Interviewer: A leucine closes a strip of hydrophobic helical residues on our target, a YrbI-family 3-deoxy-D-manno-octulosonate 8-phosphate phosphatase from Desulfurellales.

The target sequence is: MIKLVIMDVDGVLTDGRIILDDNGVEYKFFDVKDGHIFHIIHGFGIKTALVSGRHSRVTKVRAEQLGVEDVYQGIHNKLVAFEQLKKKYSLSNEEIAYIGDDVIDIPPMILSGFSACPSDAHDEVKKVSDYISSFKGGRGAVRDIIEYIMKQEDLWGKMMEKYLLLDKHDIF

The starting 66-residue minibinder is: MTEEDEELIEKPGYTPEEQMEIIRIIVEEKEERKKRGDPNKEALMKKLLEVMRKVYERRLKREKEN

This is the structural model for those sequences.
């Protein structure tokens, strides 16, 4: 059963573009559709983490909005973050999902119990993915992948039952 | 996973060239296993650590010769 979803930022939560102004201020485009699904899986006790090779305050702000507990930035070897998170939460590889888009993501994807990528991920990443979303990075891929995980974990029916039947206040 | 395996992941600080070598080898191993109907994630993890160890040991040998 998946207990942790680790994901890259650029090219997964975003479309992978680097956007800077003349003062070096960095911008990122995130998909609003992701916000709701993160809170849903957190409500089932599934944690999320972000791992990025880049440093960005925007990423930290978005992680707070999404309720993400762990944010690793400036990580050149993604396996370091993977192993540290596995130890922190006392998980097996099979309890971890990894969402990546580029070759640097391949080692943790291979080790994870479930690996996924956006439709516009690198071809070598697609070869190692258990699930390839039909949506692009920053354009619905993360929501699609998390919904797929929930369906494979038999959580989708429980979410729909909870959302529609058991607590009217949470619906509205 | 052993303490030696954890150090192997965290300690060496693999260069971009070393990381790409490691990645290429493990992708080839996964493809070979898929072709023969043996997609074994435990074996892939073992192979990954083996390749990382070889790359690190090669670097250490080079450093001693300088």
């Amino acid at each position: 059963m998946i207990k942790l979803v680790i994901m890259d930022v650029d090219g997964v939560l975003t479309d992978g573009r680097i956007i800077l102004d003349d003062n070096g201020v960095e911008y990122k485009f995130f998909d609003v559709k992701d916000g709701h699904i993160f809170h849903i899986i957190h409500g089932f006790g599934i944690k999320t983490a972000l791992v990025s090779g880049r440093h960005s305050r925007v990423t930290k702000v978005r992680a707070e909005q999404l309720g993400v507990e762990d944010v690793y930035q400036g990580i050149h070897n993604k396996l370091v973050a993977f192993e540290q998170l596995k130890k922190k939460y006392s998980l097996s590889n099979e309890e971890i999902a990894y969402i990546g888009d580029d070759v640097i993501d391949i080692p943790p994807m291979i080790l994870s119990g479930f690996s996924a990528c956006p439709s516009d991920a690198h071809d070598e990443v697609k070869k190692v993915s258990d699930y390839i979303s039909s949506f692009k990075g920053g354009r619905g891929a993360v929501r699609d992948i998390i919904e797929y995980i929930m369906k494979q974990e038999d959580l989708w029916g429980k979410m729909m039952e909870k959302y529609l039947l058991l607590d009217k206040h949470d619906i509205f | 996973m052993t303490e030696e395996d954890e150090e192997l992941i965290e300690k060496p600080g693999y260069t971009p060239e070393e990381q790409m070598e490691i990645i290429r080898i493990i992708v080839e191993e996964k493809e070979e296993r898929k072709k023969r109907g043996d997609p074994n994630k435990e074996a892939l993890m073992k192979k990954l650590l083996e390749v990382m160890r070889k790359v690190y040991e090669r670097r250490l040998k080079r450093e001693k010769e300088n």

Designer: That is the target's Leu111. The binder's second and third helices cover the strip, while its first reaches the target's Leu79. Every structure and outcome here is a computed estimate, not a measurement.

Interviewer: The first mutant changes binder glutamine 19 to valine, glutamate 31 to tyrosine and methionine 52 to tryptophan. The first two graze the target, and the methionine rests on its Leu79. Is it worth synthesizing for tighter binding?

Designer: Probably not; predicted binding looks unchanged. The valine and tyrosine find no steady partner, and the tryptophan only brushes target Asn77. Binder Met45 picks up Leu79, perhaps compensating. The start remains the current lead.

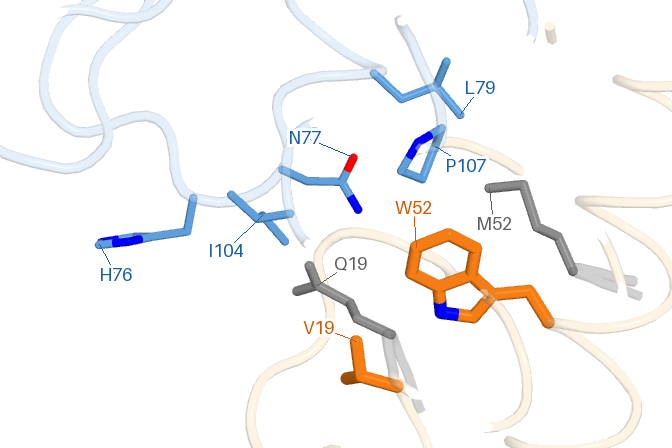
Glutamine 19 to valine and methionine 52 to tryptophan, old side chains gray and new orange, with target residues including Asn77, Leu79 and Ile104 in blue. The close-ups each come from a single predicted structure, whose polar contacts are dashed; a bond that most other predictions lack is treated as absent in the text.

Interviewer: Next come proline 39 to leucine, in a loop without steady contact, and lysine 41 to tryptophan. The lysine bonds to the target's Ser112 backbone and pairs with Asp130. Does this outperform the start?

Designer: Yes, in the prediction, and both carry forward. The tryptophan lies against target Asn93, Glu94, Leu111, Ser112 and Gly113, hydrogen-bonding to Glu94. Its broad ring may help, though the leucine, still without a partner, could affect the loop.

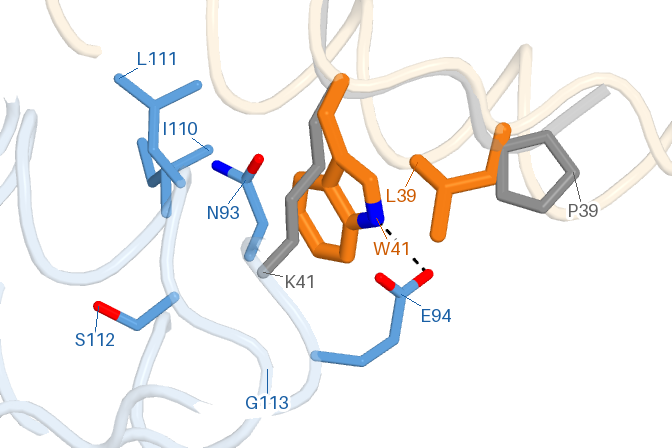
Lysine 41 to tryptophan and proline 39 to leucine, with target Asn93, Glu94 and Leu111, the old binder laid onto the new pose.

Interviewer: Take lysine 30 to threonine, tryptophan 41 to phenylalanine and leucine 44 to proline. The originals respectively hold target Ile110, cover the Asn93 patch and skim Leu111. Does that improve binding?

Designer: No, predicted binding is worse, with no reliable placement. Proline may disrupt the third helix, but the blame cannot be separated.

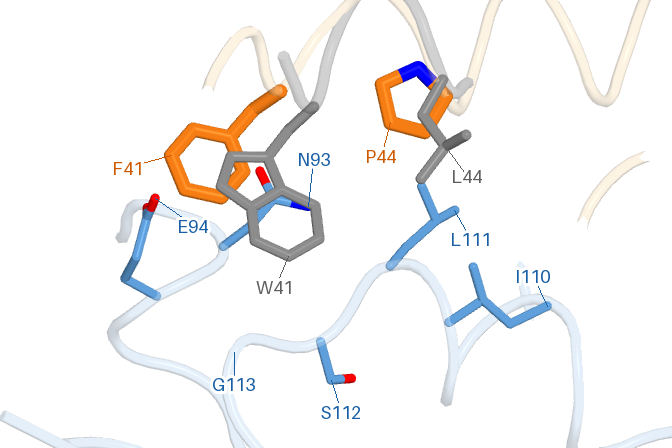
Tryptophan 41 to phenylalanine and leucine 44 to proline, laid onto the earlier pose beside target Asn93 and Leu111.

Interviewer: What about lysine 30 to tyrosine alone? The lysine touches target Ile110 and bonds to its backbone. Is this worth making?

Designer: Yes, predicted binding is far better, making this the current lead. The tyrosine gives up the hydrogen bond and sits against target Ile110 and Val128, whose hydrophobic side chains probably suit its ring.

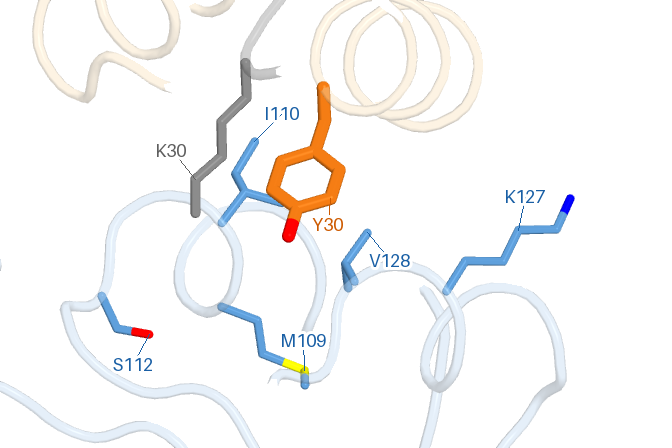
Lysine 30 to tyrosine beside target Ile110 and Val128.

Interviewer: In the third helix, binder Met45 spans target Leu79, Glu83 and Leu111. Does methionine 45 to valine beat the current lead?

Designer: No, it is predicted to underperform badly. Valine keeps only Leu111, apparently too short to bridge the two target helices.

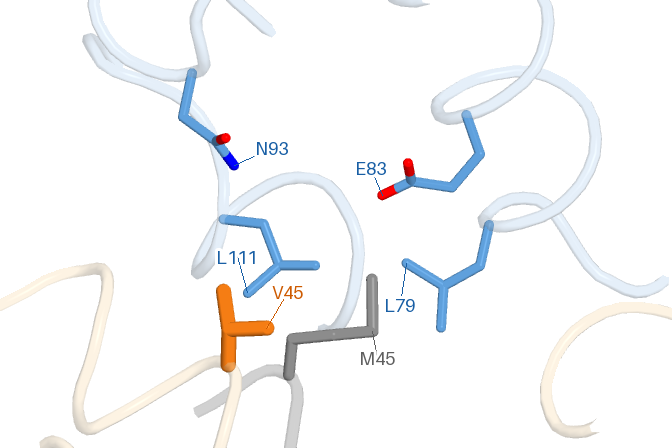
Methionine 45 to valine beside target Leu79, Glu83 and Leu111.

Interviewer: Consider methionine 1 to tyrosine, isoleucine 9 to asparagine and tryptophan 41 to histidine. On the target, the methionine touches Glu83, the isoleucine Asn77, Leu79 and Val80, and the tryptophan the Asn93 patch. Does binding improve?

Designer: No, it is expected to weaken. The tyrosine meets Val80 and Gln84, the asparagine keeps only Val80, and the histidine covers less despite bonding to Glu94 and Ser112. Reduced packing is a plausible shared cause.

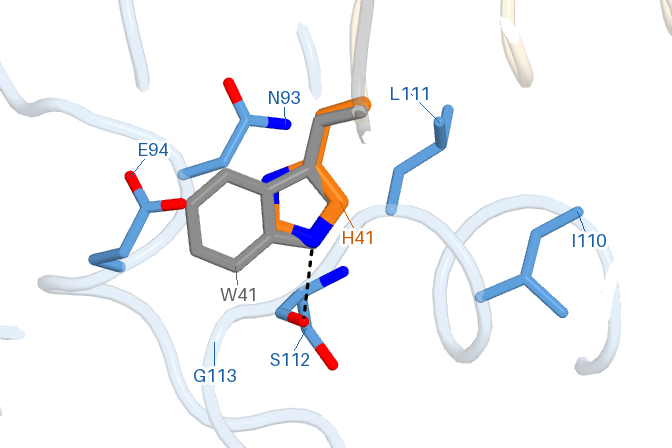
Tryptophan 41 to histidine beside target Asn93, Glu94 and Ser112.

Interviewer: Binder Val27, in the second helix, leans on target Ile106. Is valine 27 to lysine worth synthesizing?

Designer: No, it is predicted to bind worse, despite keeping Ile106 and adding a salt bridge to target Glu124. Binder Leu48 trades target Pro107 and Leu111 for Leu79, and the charge pair may not repay the cost of shedding water.

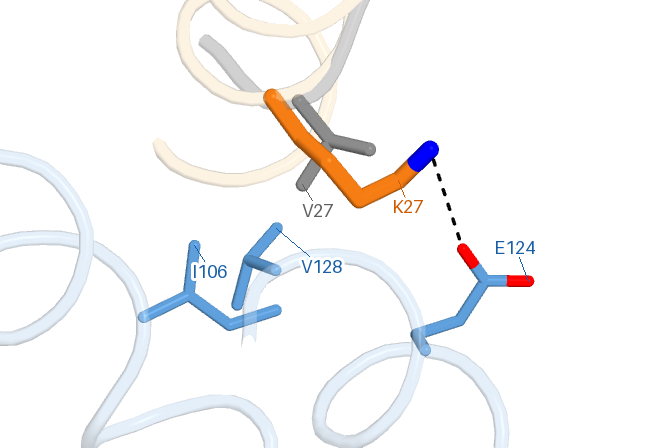
Valine 27 to lysine beside target Ile106 and Glu124.

Interviewer: Now glutamate 6 to lysine and tryptophan 41 to lysine. The glutamate pairs with target Lys87, and the tryptophan covers the Asn93 patch. Does this outperform the current lead?

Designer: No, they perform alike in the model, so neither is kept. Binder Lys6 faces a like charge, while Lys41 touches target Asn93 and Leu111 and bonds to the Ile110 and Ser112 backbones. Those bonds may substitute for the ring's packing.

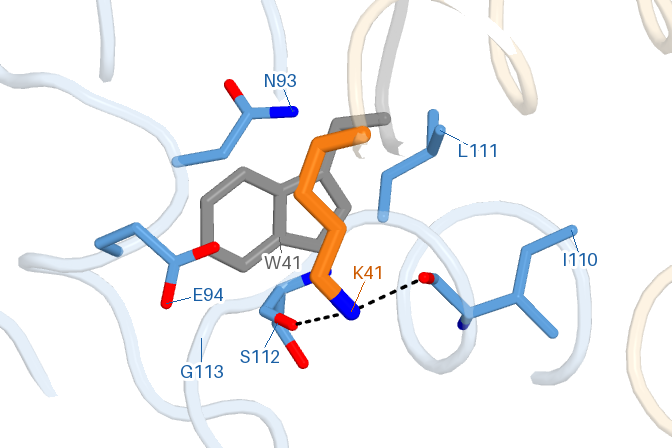
Tryptophan 41 to lysine beside target Ile110, Leu111 and Ser112.

Interviewer: Binder Tyr30 rests on target Ile110 and Val128. Does tyrosine 30 to isoleucine improve binding?

Designer: No, computed binding is far worse, and no dependable pose emerges. Hydrophobicity alone seems insufficient; a short, branched side chain probably lacks the reach.

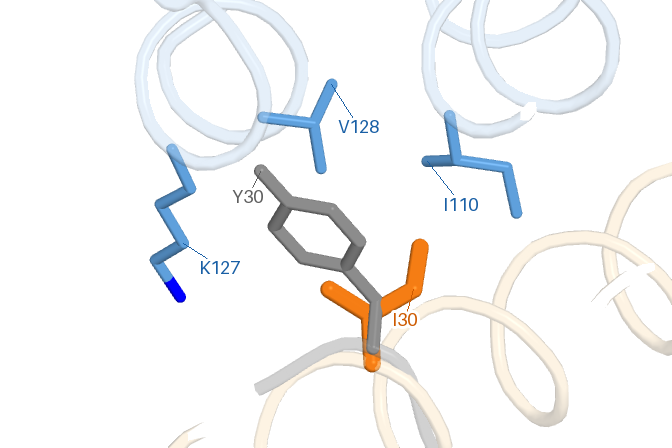
Tyrosine 30 to isoleucine, laid onto the earlier pose beside target Ile110 and Val128.

Interviewer: Take isoleucine 9 to leucine, tryptophan 41 to tyrosine and leucine 48 to valine. On the target, the first touches Asn77, Leu79 and Val80, the second the Asn93 patch, and the third Pro107 and Leu111. Worth making?

Designer: Yes, predicted binding is better, and all three enter the current lead. The leucine keeps Leu79, the tyrosine retains most of the patch and the Ser112 backbone bond, and the valine makes only glancing contact. Binder Ile26 gains target Pro107, and binder Lys34 pairs with target Asp130. The binder may sit better overall, but no single replacement earns the credit.

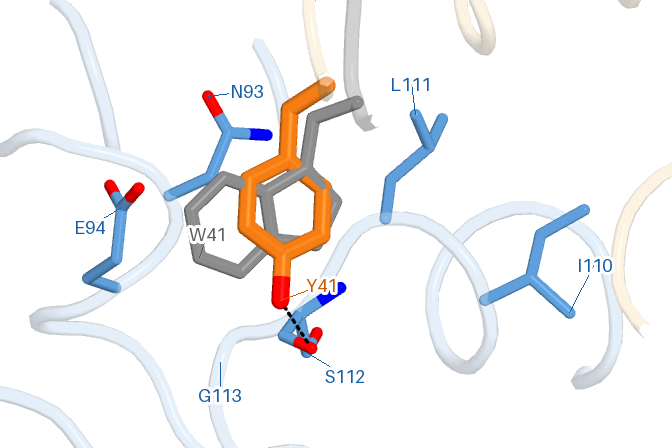
Tryptophan 41 to tyrosine beside target Asn93, Leu111 and Ser112.

Interviewer: Binder Leu9 now touches target Leu79. Does leucine 9 to glutamine outperform it?

Designer: No, it underperforms in the prediction. Glutamine makes a backbone hydrogen bond to target Asn77 but loses Leu79, suggesting that hydrophobic contact matters more here.

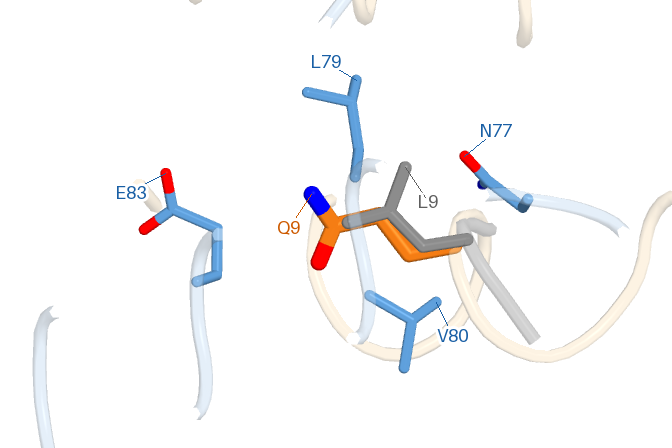
Leucine 9 to glutamine beside target Asn77 and Leu79.

Interviewer: How about tyrosine 41 to histidine with methionine 45 to isoleucine? The tyrosine covers the target's Asn93 patch, and the methionine spans Leu79, Glu83 and Leu111. Does binding improve?

Designer: No, modelled binding is far worse. Histidine bonds to Glu94 and Ser112, but isoleucine reaches only Leu111, and the Asp130 salt bridge disappears. That echoes valine at position 45, though histidine may contribute.

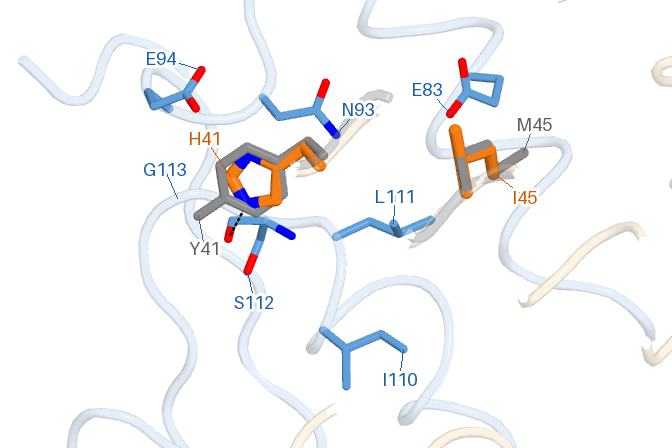
Tyrosine 41 to histidine and methionine 45 to isoleucine beside target Glu83, Glu94 and Leu111.

Interviewer: Another mutant combines tyrosine 30 to isoleucine, at target Ile110 and Val128, with methionine 45 to valine, at Leu79, Glu83 and Leu111. Is it worth synthesizing?

Designer: No, it is expected to bind far worse and cannot be placed with confidence. Each replacement hurts alone, probably through lost reach.

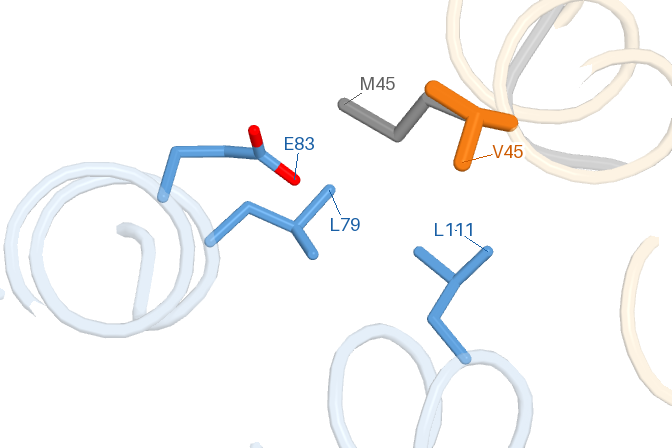
Methionine 45 to valine, laid onto the earlier pose beside target Leu79, Glu83 and Leu111.

Interviewer: Binder Met52 lies against target Leu79 and Pro107. Does methionine 52 to arginine beat the current lead?

Designer: No, predicted binding falls. Arginine merely grazes target Asn77. Tryptophan does likewise in a mutant with no net loss, so the trouble may be charge beside a hydrophobic surface.

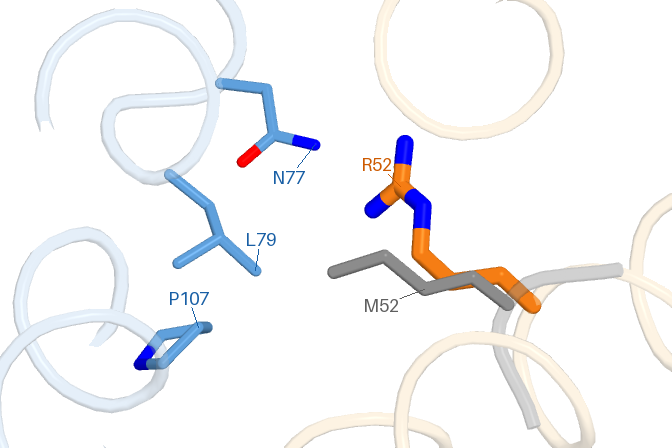
Methionine 52 to arginine beside target Asn77, Leu79 and Pro107.

Interviewer: Consider leucine 9 to aspartate, isoleucine 23 to leucine and tyrosine 41 to lysine. On the target, the first touches Leu79, the second Val103, Ile106 and Pro107, and the third the Asn93 patch. Does that improve binding?

Designer: No, computed binding is far worse, and the binder shifts. The new leucine keeps the same partners and the lysine bonds to the Ile110 and Ser112 backbones, but the aspartate has no lasting contact. Losing its hold on Leu79 may contribute, though the effects are entangled.

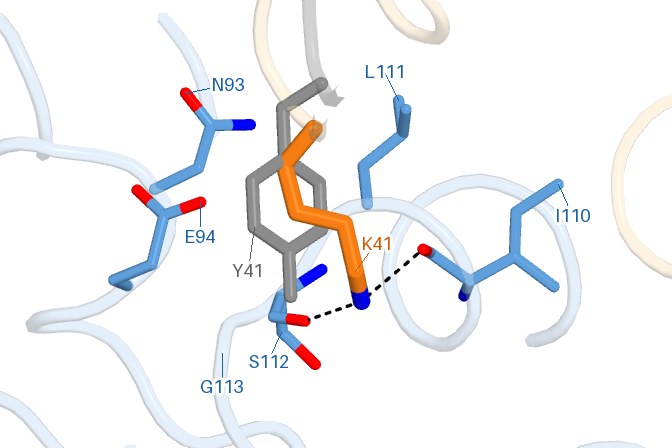
Tyrosine 41 to lysine beside target Asn93, Ile110 and Ser112.

Interviewer: Take isoleucine 23 to tryptophan and lysine 34 to asparagine. The isoleucine nestles among target Val103, Ile106 and Pro107, and the lysine pairs with Asp130. Worth making?

Designer: No, predicted binding is much weaker. Tryptophan trades Pro107 for Glu124, and asparagine loses the salt bridge. Excess bulk, the lost charge pair or both could explain it.

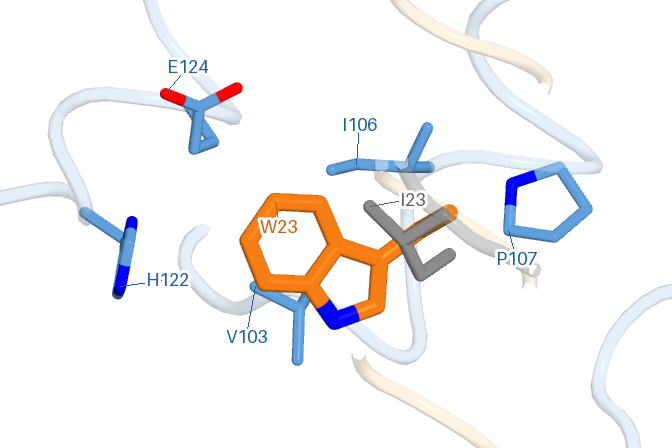
Isoleucine 23 to tryptophan beside target Val103, Ile106, Pro107 and Glu124.

Interviewer: Which design comes out best?

Designer: The one carrying Leu9, Tyr30, Leu39, Tyr41 and Val48. It has a confidently modelled interface and is predicted to bind far better than the start.

Its sequence is: MTEEDEELLEKPGYTPEEQMEIIRIIVEEYEERKKRGDLNYEALMKKVLEVMRKVYERRLKREKEN

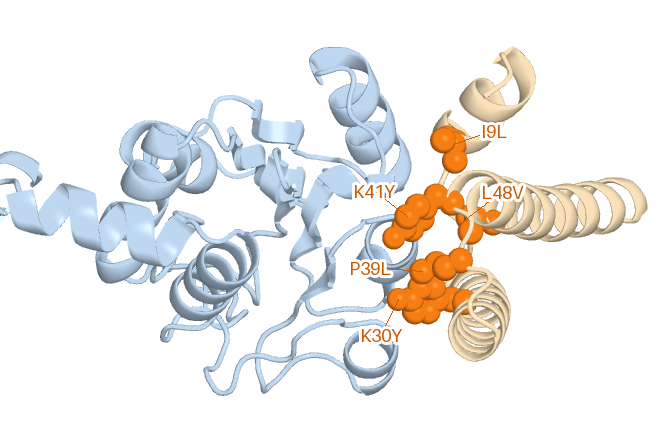
The final complex, target pale blue and binder pale orange, with side chains that differ from the start as orange spheres.

Interviewer: So what does this target want from a binder?

Designer: The predictions most clearly favor reach across its hydrophobic surface: tyrosine at binder position 30 over target Ile110 and Val128, and methionine at 45 spanning Leu79 and Leu111. They also favor hydrophobic side chains at 9, 27 and 52. Position 41 suits tyrosine or tryptophan against the Asn93 patch, although lysine holds level in one combination. Less directly, they support a medium aliphatic residue at 23 and lysine at 34 facing target Asp130. They disfavor short, branched side chains at 30 and 45, polar ones at 9, positive charges at 27 and 52, and probably proline within the third helix.